# Binder substitutions against a DUF4145 domain-containing protein

The target is the DUF4145 domain-containing protein from Pseudomonadota; the sequence shown may be one domain of it.

Target sequence: MGTTQGTTGTLSSVEPWKPKAVSIPTLVANISPSFSAISQQVEAAKSAGLDQLVGIGLRKALEFLVKDFAISGNREAADDIRSQTLSACINNYVLDENVKQCAARAAWLGNDETHYLRKWDTKDVEDLKVLVQLTTNWIDNVLLTRKYLAEMPKS

Starting binder sequence: QVKFSKEMLKAAFVLLKSLYYDAKENGGPKEEAISLTMKAFREFLKKASEEQREQAKKILKELEEIMENS

A model of the two together, with the target as the first chain:
């Protein structure tokens, strides 16, 4: 009994090359359409071996993710959140200490001035991708918890 | 060399545009942002198949317009 959606792996090898499908948690995609959209672009660039574009895309993805998450729980502060640095948003809104350290490390890797002037190596890109995924997973858990508690019936 | 899908060609443009604006916003002179973007474009071009060169030229034209107008 399958519950999967999207493109299967049975496509012919003679078709034009196309990017791997990206799995973004539904609740995360709902609060951050920009994160979902850029993540698809990042996977496409990664499949094509365009490491500089992957690094840049992951940095933008992290910024969308953290800021849209912060806004989802603090709508009245949206303009303030948009004007903050990514580092400030991580400190203020990513409350789990382990995840905060992961997101801060990802922000540092993605915002390192030397990476603008140097080629991203494969290891840096893979590390950044893992750190963004860990942050995404935590945000999904927070959103799921909010949804469950909001929908929990009173007894 | 790889024959890119239409989705990949759009992805390359979006990410190259993002690279340009990020490099510009993070304090470099416009010339450095252009240089970095063109370097990334040339790496993309090296991976694109010969039959996709016209599509790559369209991407370059759109990037040049953005860089001139910003």
């Amino acid at each position: 009994m399958g519950t999967t959606q999207g493109t299967t792996g049975t496509l012919s090898s003679v078709e034009p090359w196309k990017p791997k499908a990206v799995s973004i948690p539904t609740l995360v995609a709902n609060i951050s359409p920009s994160f979902s959209a850029i993540s698809q672009q990042v996977e496409a660039a990664k499949s094509a071996g365009l490491d500089q574009l992957v690094g840049i895309g992951l940095r933008k993805a992290l910024e969308f993710l953290v800021k849209d998450f912060a806004i989802s729980g603090n709508r009245e502060a949206a303009d303030d959140i948009r004007s903050q640095t990514l580092s400030a948003c991580i400190n203020n809104y990513v409350l789990d200490e382990n995840v905060k350290q992961c997101a801060a490390r990802a922000a540092w890797l993605g915002n390192d001035e030397t990476h603008y002037l140097r080629k991203w190596d494969t290891k840096d890109v893979e590390d950044l991708k893992v750190l963004v995924q860990l942050t995404t997973n935590w945000i999904d858990n927070v959103l799921l918890t909010r949804k469950y508690l909001a929908e929990m019936p009173k007894s | 060399q790889v024959k890119f899908s239409k989705e990949m060609l759009k992805a390359a443009f979006v990410l190259l545009k993002s690279l340009y604006y990020d490099a510009k916003e993070n304090g470099g002179p416009k010339e450095e942002a252009i240089s970095l973007t063109m370097k990334a474009f040339r790496e993309f071009l090296k991976k694109a198949s010969e039959e996709q060169r016209e599509q790559a030229k369209k991407i370059l034209k759109e990037l040049e317009e953005i860089m001139e107008n910003s």

Every structure and every binding effect described here is computed, and no binder in this document has been made or tested in a laboratory.

## Val14Ser

Characterise the effect of Val14Ser on binding to the target.

Binding is predicted to suffer, so the parent sequence remains the starting binder. Val14 sits on the binder's first helix, where it lightly touches Ile38 and Gln41 of the target. The mutant has no reliable predicted placement, so its new contacts cannot be read. A likely reason is that serine is smaller and more polar, and gives up the greasy surface valine offers there.

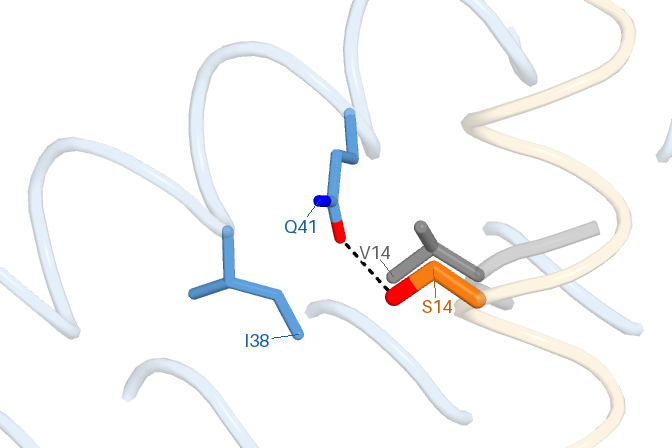
Close-up of Val14Ser with target residues Ile38 and Gln41; the old side chain is gray, the new one orange and the target's residues blue. The close-ups each come from a single predicted structure, whose polar contacts are dashed; the text counts only contacts that most of the models share.

## Ser5Gly/Leu15Phe

Where does the Ser5Gly/Leu15Phe mutant land relative to the parent sequence?

Below it, by prediction, and neither substitution is kept. Ser5, in the binder's opening loop, has no steady contact with the target. Leu15, on the first helix, packs against the target's Leu53. Phenylalanine is bulkier than leucine and may not fit the same space, but the model settles on no dependable pose, and the two changes cannot be separated.

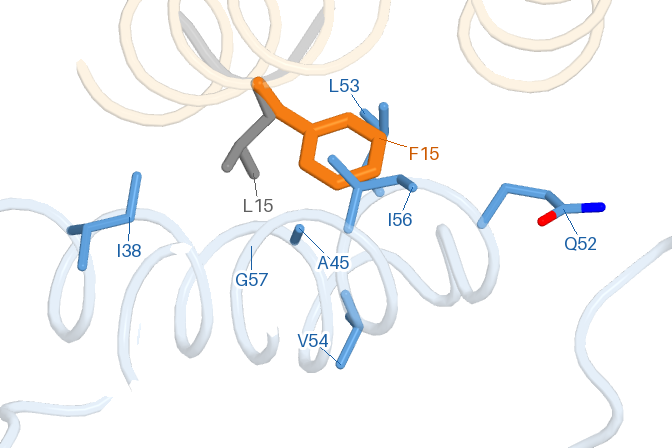
Close-up of Leu15Phe, laid onto the earlier design's pose, with target residues including Ile38, Leu53 and Ile56.

## Leu45Lys

Does Leu45Lys strengthen the binding of the binder to the target?

No, binding is predicted to get weaker, and the parent sequence stands. Leu45 lies on the binder's second helix and makes no steady contact with the target, so lost contacts do not explain the result. Perhaps the leucine supports the binder's own packing, which a charged lysine would disturb; that is only an inference, as the mutant's pose is uncertain.

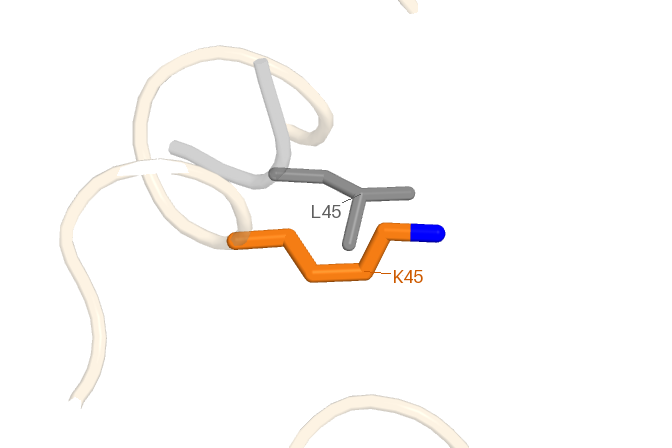
Close-up of Leu45Lys, where no target residue is close enough to be drawn.

## Asn26Phe/Glu43Gln

Would you be so kind as to tell me whether the Asn26Phe/Glu43Gln mutant binds the target more tightly or more loosely than the parent sequence does?

More loosely, unfortunately, according to the prediction; the parent sequence is retained. Asn26, on the binder's first helix, packs against the target's Tyr116, while Glu43, on the second, just grazes the target's Leu50. The mutant's own contacts are unresolved. Phenylalanine removes asparagine's polar group and adds bulk, which may suit the spot beside Tyr116 poorly, though the change at Glu43 could also contribute.

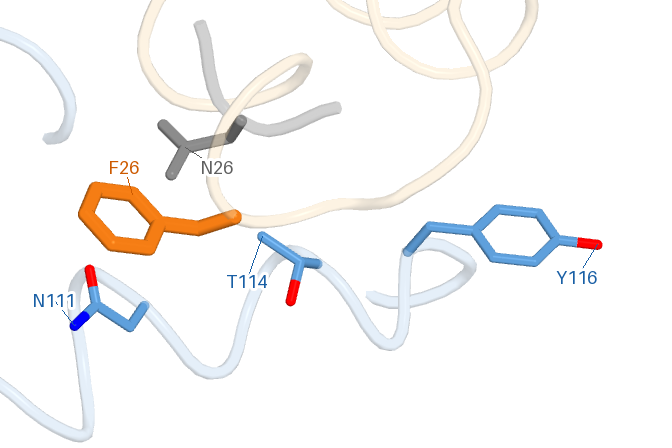
Close-up of Asn26Phe with target residues Asn111, Thr114 and Tyr116.

## Ser5Ala/Lys47Tyr

For the Ser5Ala/Lys47Tyr mutant, what is the direction of any change in binding to the target?

Downward: binding is predicted to deteriorate, and the parent sequence does not change. Ser5 again has no steady target contact to lose. Lys47, on the binder's second helix, has more at stake: its side chain hydrogen-bonds to the backbone of the target's Gly49 and packs on Leu50. Tyrosine is a bulky aromatic in place of a long, flexible, charged chain, and may not reproduce that pairing. The pose is too uncertain to check.

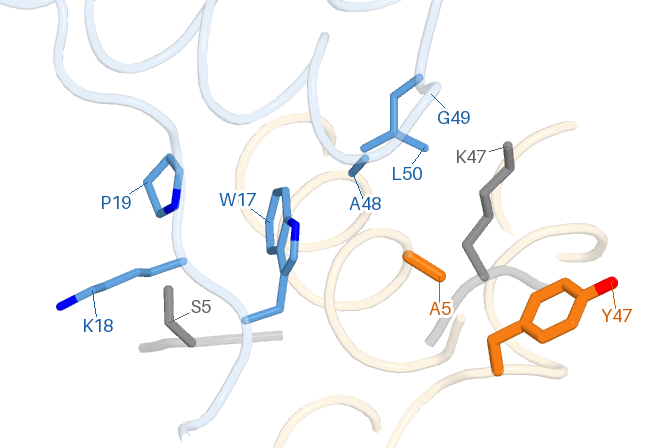
Close-up of Lys47Tyr and Ser5Ala, laid onto the earlier design's pose, with target residues including Ala48, Gly49 and Leu50.

## Met8Phe/Glu43Tyr

Characterise the effect of Met8Phe/Glu43Tyr on binding to the target.

Binding is expected to suffer, and both substitutions are dropped. Met8, on the binder's first helix, packs on the target's Ala44; Glu43, on the second, makes only light contact with Leu50. Each position receives an aromatic ring, and such bulk may be hard to accommodate. No trustworthy pose emerges for the mutant, and nothing here shows which ring matters more.

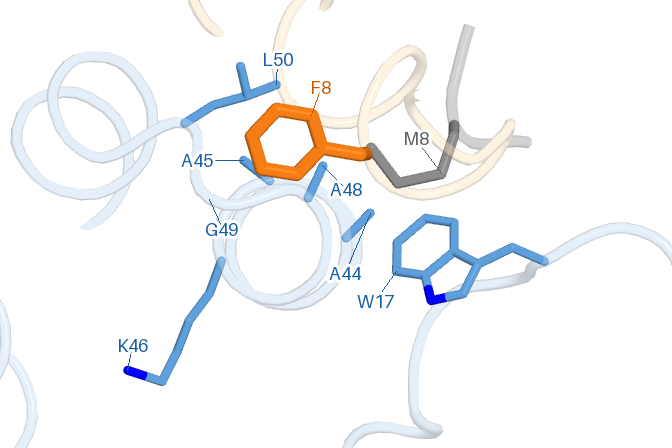
Close-up of Met8Phe, laid onto the earlier design's pose, with target residues including Ala44, Ala48 and Leu50.

## Ser5Glu/Leu15Ala

Where does the Ser5Glu/Leu15Ala mutant land relative to the parent sequence?

Below it, in the computed ranking, so the parent sequence carries on unchanged. Leu15 is the binder residue that packs on the target's Leu53, and alanine is much smaller, so a plausible reason is lost hydrophobic contact. The glutamate placed at the contact-free Ser5 position may play a part too. The mutant's arrangement at the interface is not predicted with confidence.

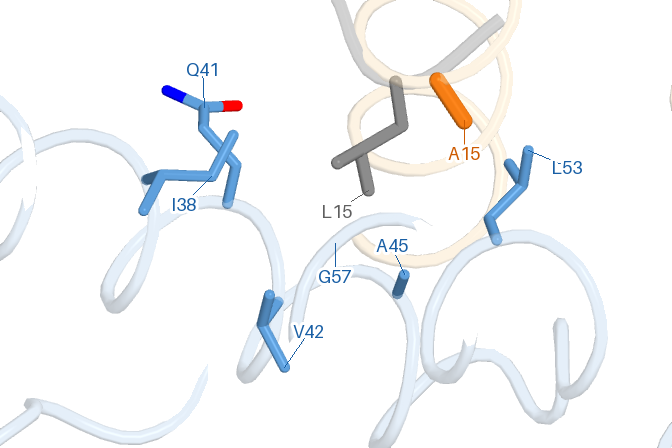
Close-up of Leu15Ala, laid onto the earlier design's pose, with target residues including Ile38, Gln41 and Leu53.

## Leu36Tyr

Does Leu36Tyr strengthen the binding of the binder to the target?

No, binding is predicted to stay about the same, and the parent sequence keeps its leucine. Leu36, on the binder's second helix, packs against the target's Tyr116. Tyrosine is larger and aromatic, and may offer a comparable surface to that neighbour. Since the mutant's pose is not secure, this remains a guess.

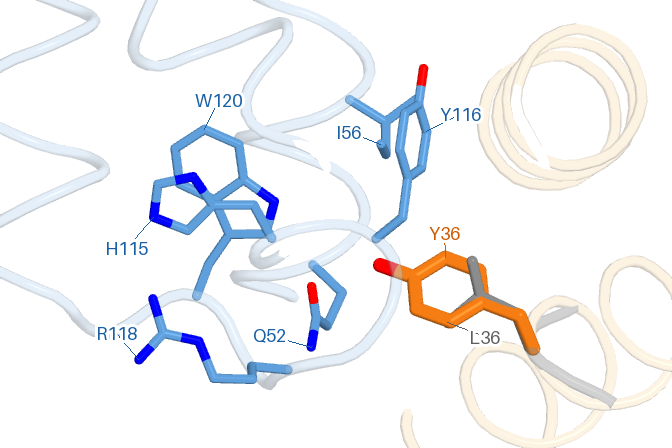
Close-up of Leu36Tyr, laid onto the earlier design's pose, with target residues including Ile56, Tyr116 and Arg118.

## Ala40Leu/Lys47Gln

Would you be so kind as to tell me whether the Ala40Leu/Lys47Gln mutant binds the target more tightly or more loosely than the parent sequence does?

More loosely, the prediction says, and the parent sequence is left as it is. Ala40 lies on the binder's second helix without a steady target contact. Lys47, further along, bonds to the backbone of the target's Gly49 and packs on Leu50. Glutamine is polar but shorter and uncharged, so it may reach less well. The larger leucine at position 40 is not ruled out as a cause, and the new contacts are undetermined.

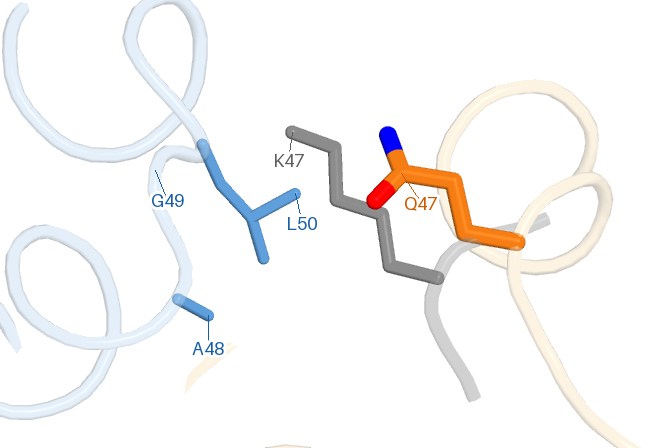
Close-up of Lys47Gln with target residues Ala48, Gly49 and Leu50.

## Met8Tyr

For the Met8Tyr mutant, what is the direction of any change in binding to the target?

Downward: binding is predicted to deteriorate, and methionine stays in the parent sequence. Here the substitution stands alone, so the loss belongs to it. Met8 packs on the target's Ala44, and tyrosine brings a large, rigid ring that may be too bulky for this spot. The model does not place the mutant firmly enough to confirm it.

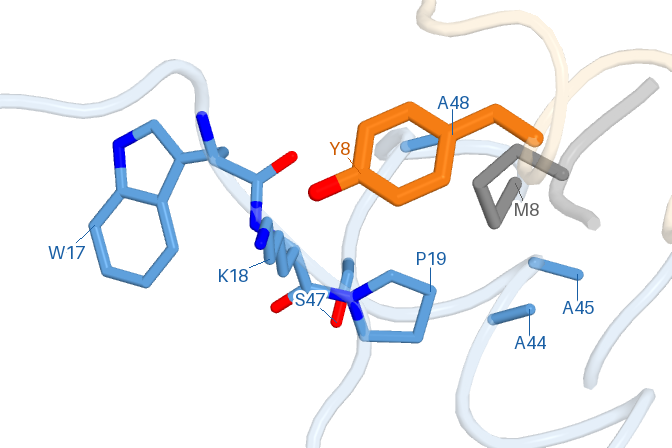
Close-up of Met8Tyr with target residues including Ala44, Ser47 and Ala48.

## Lys3Glu

Characterise the effect of Lys3Glu on binding to the target.

Binding is predicted to improve, and Lys3Glu becomes part of the parent sequence. Yet position 3, in the binder's opening loop, has no steady target contact before or after. The whole pose shifts, and the binder's Phe4 and Met8 lose their packing on the target's Ala48 and Ala44 respectively. The substitution reverses a charge, but the contacts do not explain why that should help.

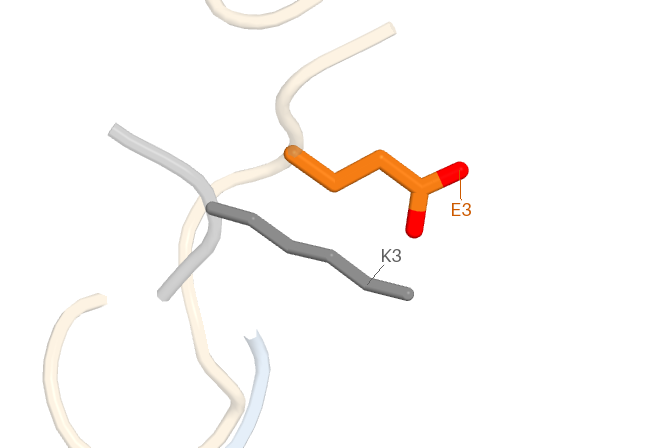
Close-up of Lys3Glu, where no target residue is close enough to be drawn.

## Leu36Ile

Where does the Leu36Ile mutant land relative to the parent sequence?

Far below it, by prediction, so the parent sequence keeps Leu36 along with Glu3. Leu36 packs on the target's Tyr116. Isoleucine is just as greasy and the same size, differing only in where its chain branches, so the contacts do not account for so large a drop. Nor is there a dependable pose to consult.

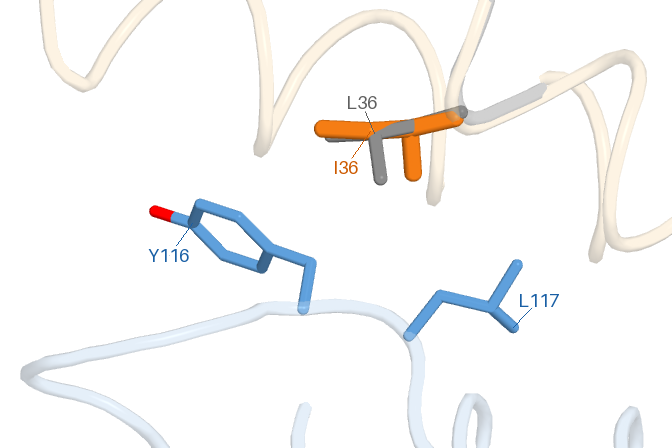
Close-up of Leu36Ile, laid onto the earlier design's pose, with target residues Tyr116 and Leu117.

## Asn26Ala/Lys39Glu

Does Asn26Ala/Lys39Glu strengthen the binding of the binder to the target?

No, binding is predicted to get weaker, and neither substitution enters the parent sequence. In the shifted pose, the binder's Asn26 hydrogen-bonds to the target's Tyr116, and Lys39, on the second helix, packs on Leu117. Alanine's side chain cannot hydrogen-bond, which may account for some of the loss. Lys39Glu, a reversal of charge, may account for some as well; the mutant's pose is too unsure to tell.

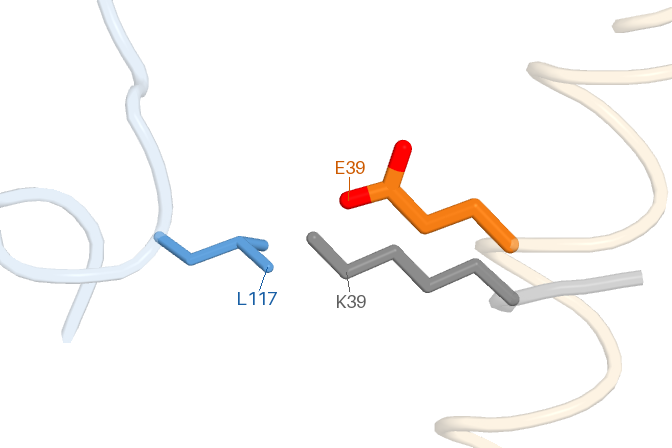
Close-up of Lys39Glu with target residue Leu117.

## Val2Ile/Met8Gln

Would you be so kind as to tell me whether the Val2Ile/Met8Gln mutant binds the target more tightly or more loosely than the parent sequence does?

Much more tightly, according to the prediction, and both substitutions join the parent sequence. Met8 packs on the target's Ala48 beforehand; Gln8 keeps that packing and adds a hydrogen bond to Ser47. Ile2, in the loop, now brushes Ala48, which Val2 does not steadily touch. The binder's Phe4 also gains packing on Ala48 and Leu50. Glutamine's polarity plausibly suits Ser47, but the two substitutions share the credit.

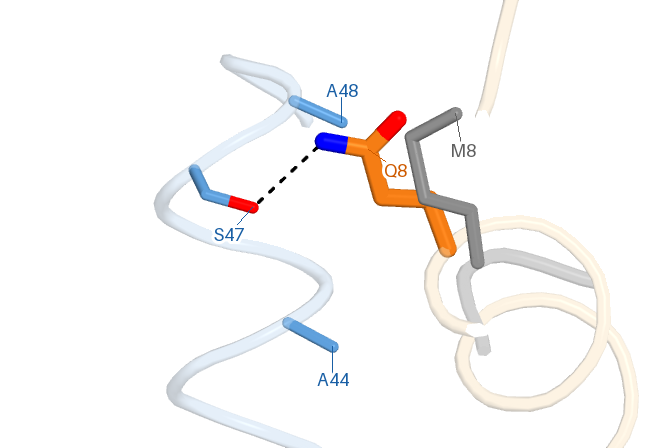
Close-up of Met8Gln with target residues Ala44, Ser47 and Ala48.

## Leu19Gln/Leu36Arg

For the Leu19Gln/Leu36Arg mutant, what is the direction of any change in binding to the target?

Upward: binding is predicted to improve, and the parent sequence takes up both substitutions. On the binder's first helix, Leu19 packs on the target's Ile56 and Tyr116; Gln19 keeps only Ile56. On the second, Leu36 packs on Tyr116 and Leu117, whereas Arg36 lightly touches Asp112, Glu113 and Tyr116. The binder's Lys39 also loses its packing on Leu117. With packing reduced, one possible benefit is arginine's positive charge near two acidic residues, though the separate contributions are unknown.

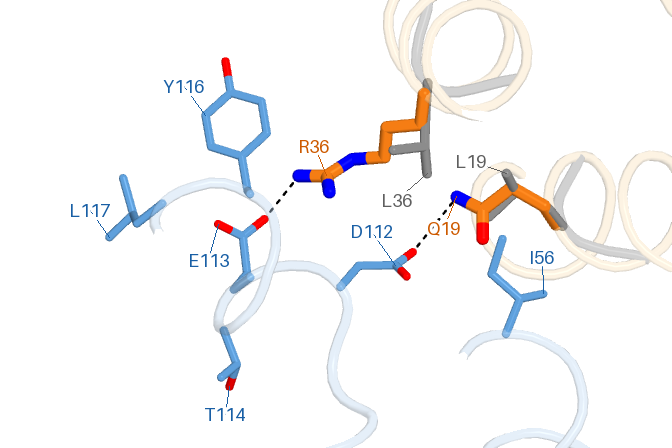
Close-up of Leu36Arg and Leu19Gln with target residues including Ile56, Asp112, Glu113 and Tyr116.

## Gln8Met/Lys39Leu

Characterise the effect of Gln8Met/Lys39Leu on binding to the target.

Binding is predicted to suffer badly, and the parent sequence keeps Gln8 and Lys39. Gln8 bonds to the target's Ser47 and packs on Ala48; Met8 packs on Gln41 and Leu53 instead. Lys39's faint touch on Tyr116 disappears with leucine. The pose shifts: the binder's Phe4 trades Ala48 and Leu50 for Ala44, Phe44 gains Leu53, and Ala11 loses Gln41. Methionine cannot replace glutamine's polar bond, a likely part of the loss, though Lys39Leu may share in it.

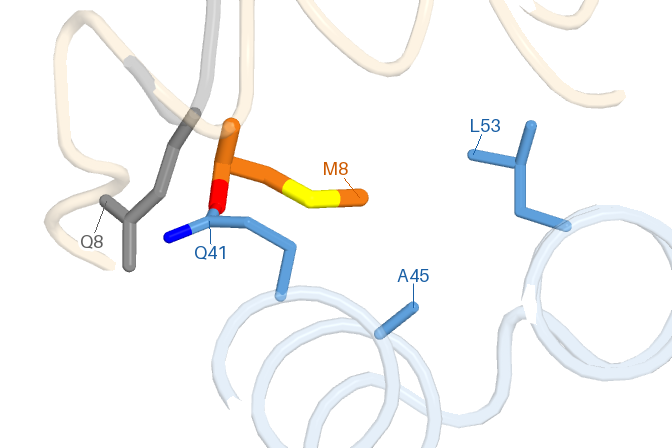
Close-up of Gln8Met, with the old binder laid onto the new pose, and target residues Gln41, Ala45 and Leu53.

## The best design and what this target wants

Which sequence ranks best overall? It is the parent sequence carrying Val2Ile, Lys3Glu, Met8Gln, Leu19Gln and Leu36Arg, predicted to bind far better than the starting binder.

Final binder sequence: QIEFSKEQLKAAFVLLKSQYYDAKENGGPKEEAISRTMKAFREFLKKASEEQREQAKKILKELEEIMENS

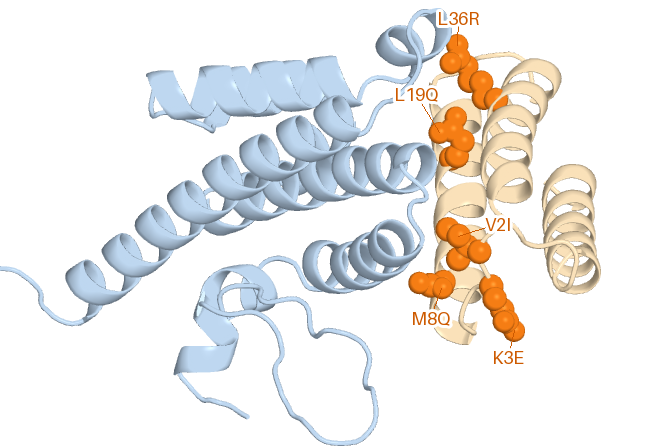
The whole final complex, with the target pale blue, the binder pale orange and the side chains that differ from the start shown as orange spheres.

What do the predictions favor in a binder for this target? Along the first helix, they favor modest hydrophobic side chains: Val14 against the target's Gln41, Leu15 against Ile38, Gln41 and Leu53, and Leu16 against Leu53. Serine at 14 is predicted to weaken binding, as are the pairs that put phenylalanine or alanine at 15. In the loop, Phe4 packs on Ala48 and Leu50.

Position 8 appears to want a polar side chain that can reach Ser47 while resting on Ala48. Glutamine does this in the best design, and tyrosine alone is predicted to be worse than methionine. The case for glutamine over methionine is strong but not isolated, since other substitutions came along each time.

Where does charge belong? Asp22 forms a salt bridge with the target's Lys60, although it also lies near the like-charged Glu63. Arg36 sits near acidic residues; tyrosine is tolerated there in place of leucine, but isoleucine is best avoided. Lys47 packs on Leu50, and the pairs replacing it with tyrosine or glutamine both fare worse. Asn26 is likewise better left alone, as far as paired substitutions can show.

Finally, contacts are not the whole story. Leu45 touches nothing steadily on the target yet tolerates lysine poorly, while Lys3Glu helps without any direct contact. The predictions favor keeping the first and adopting the second, even though the reasons remain open.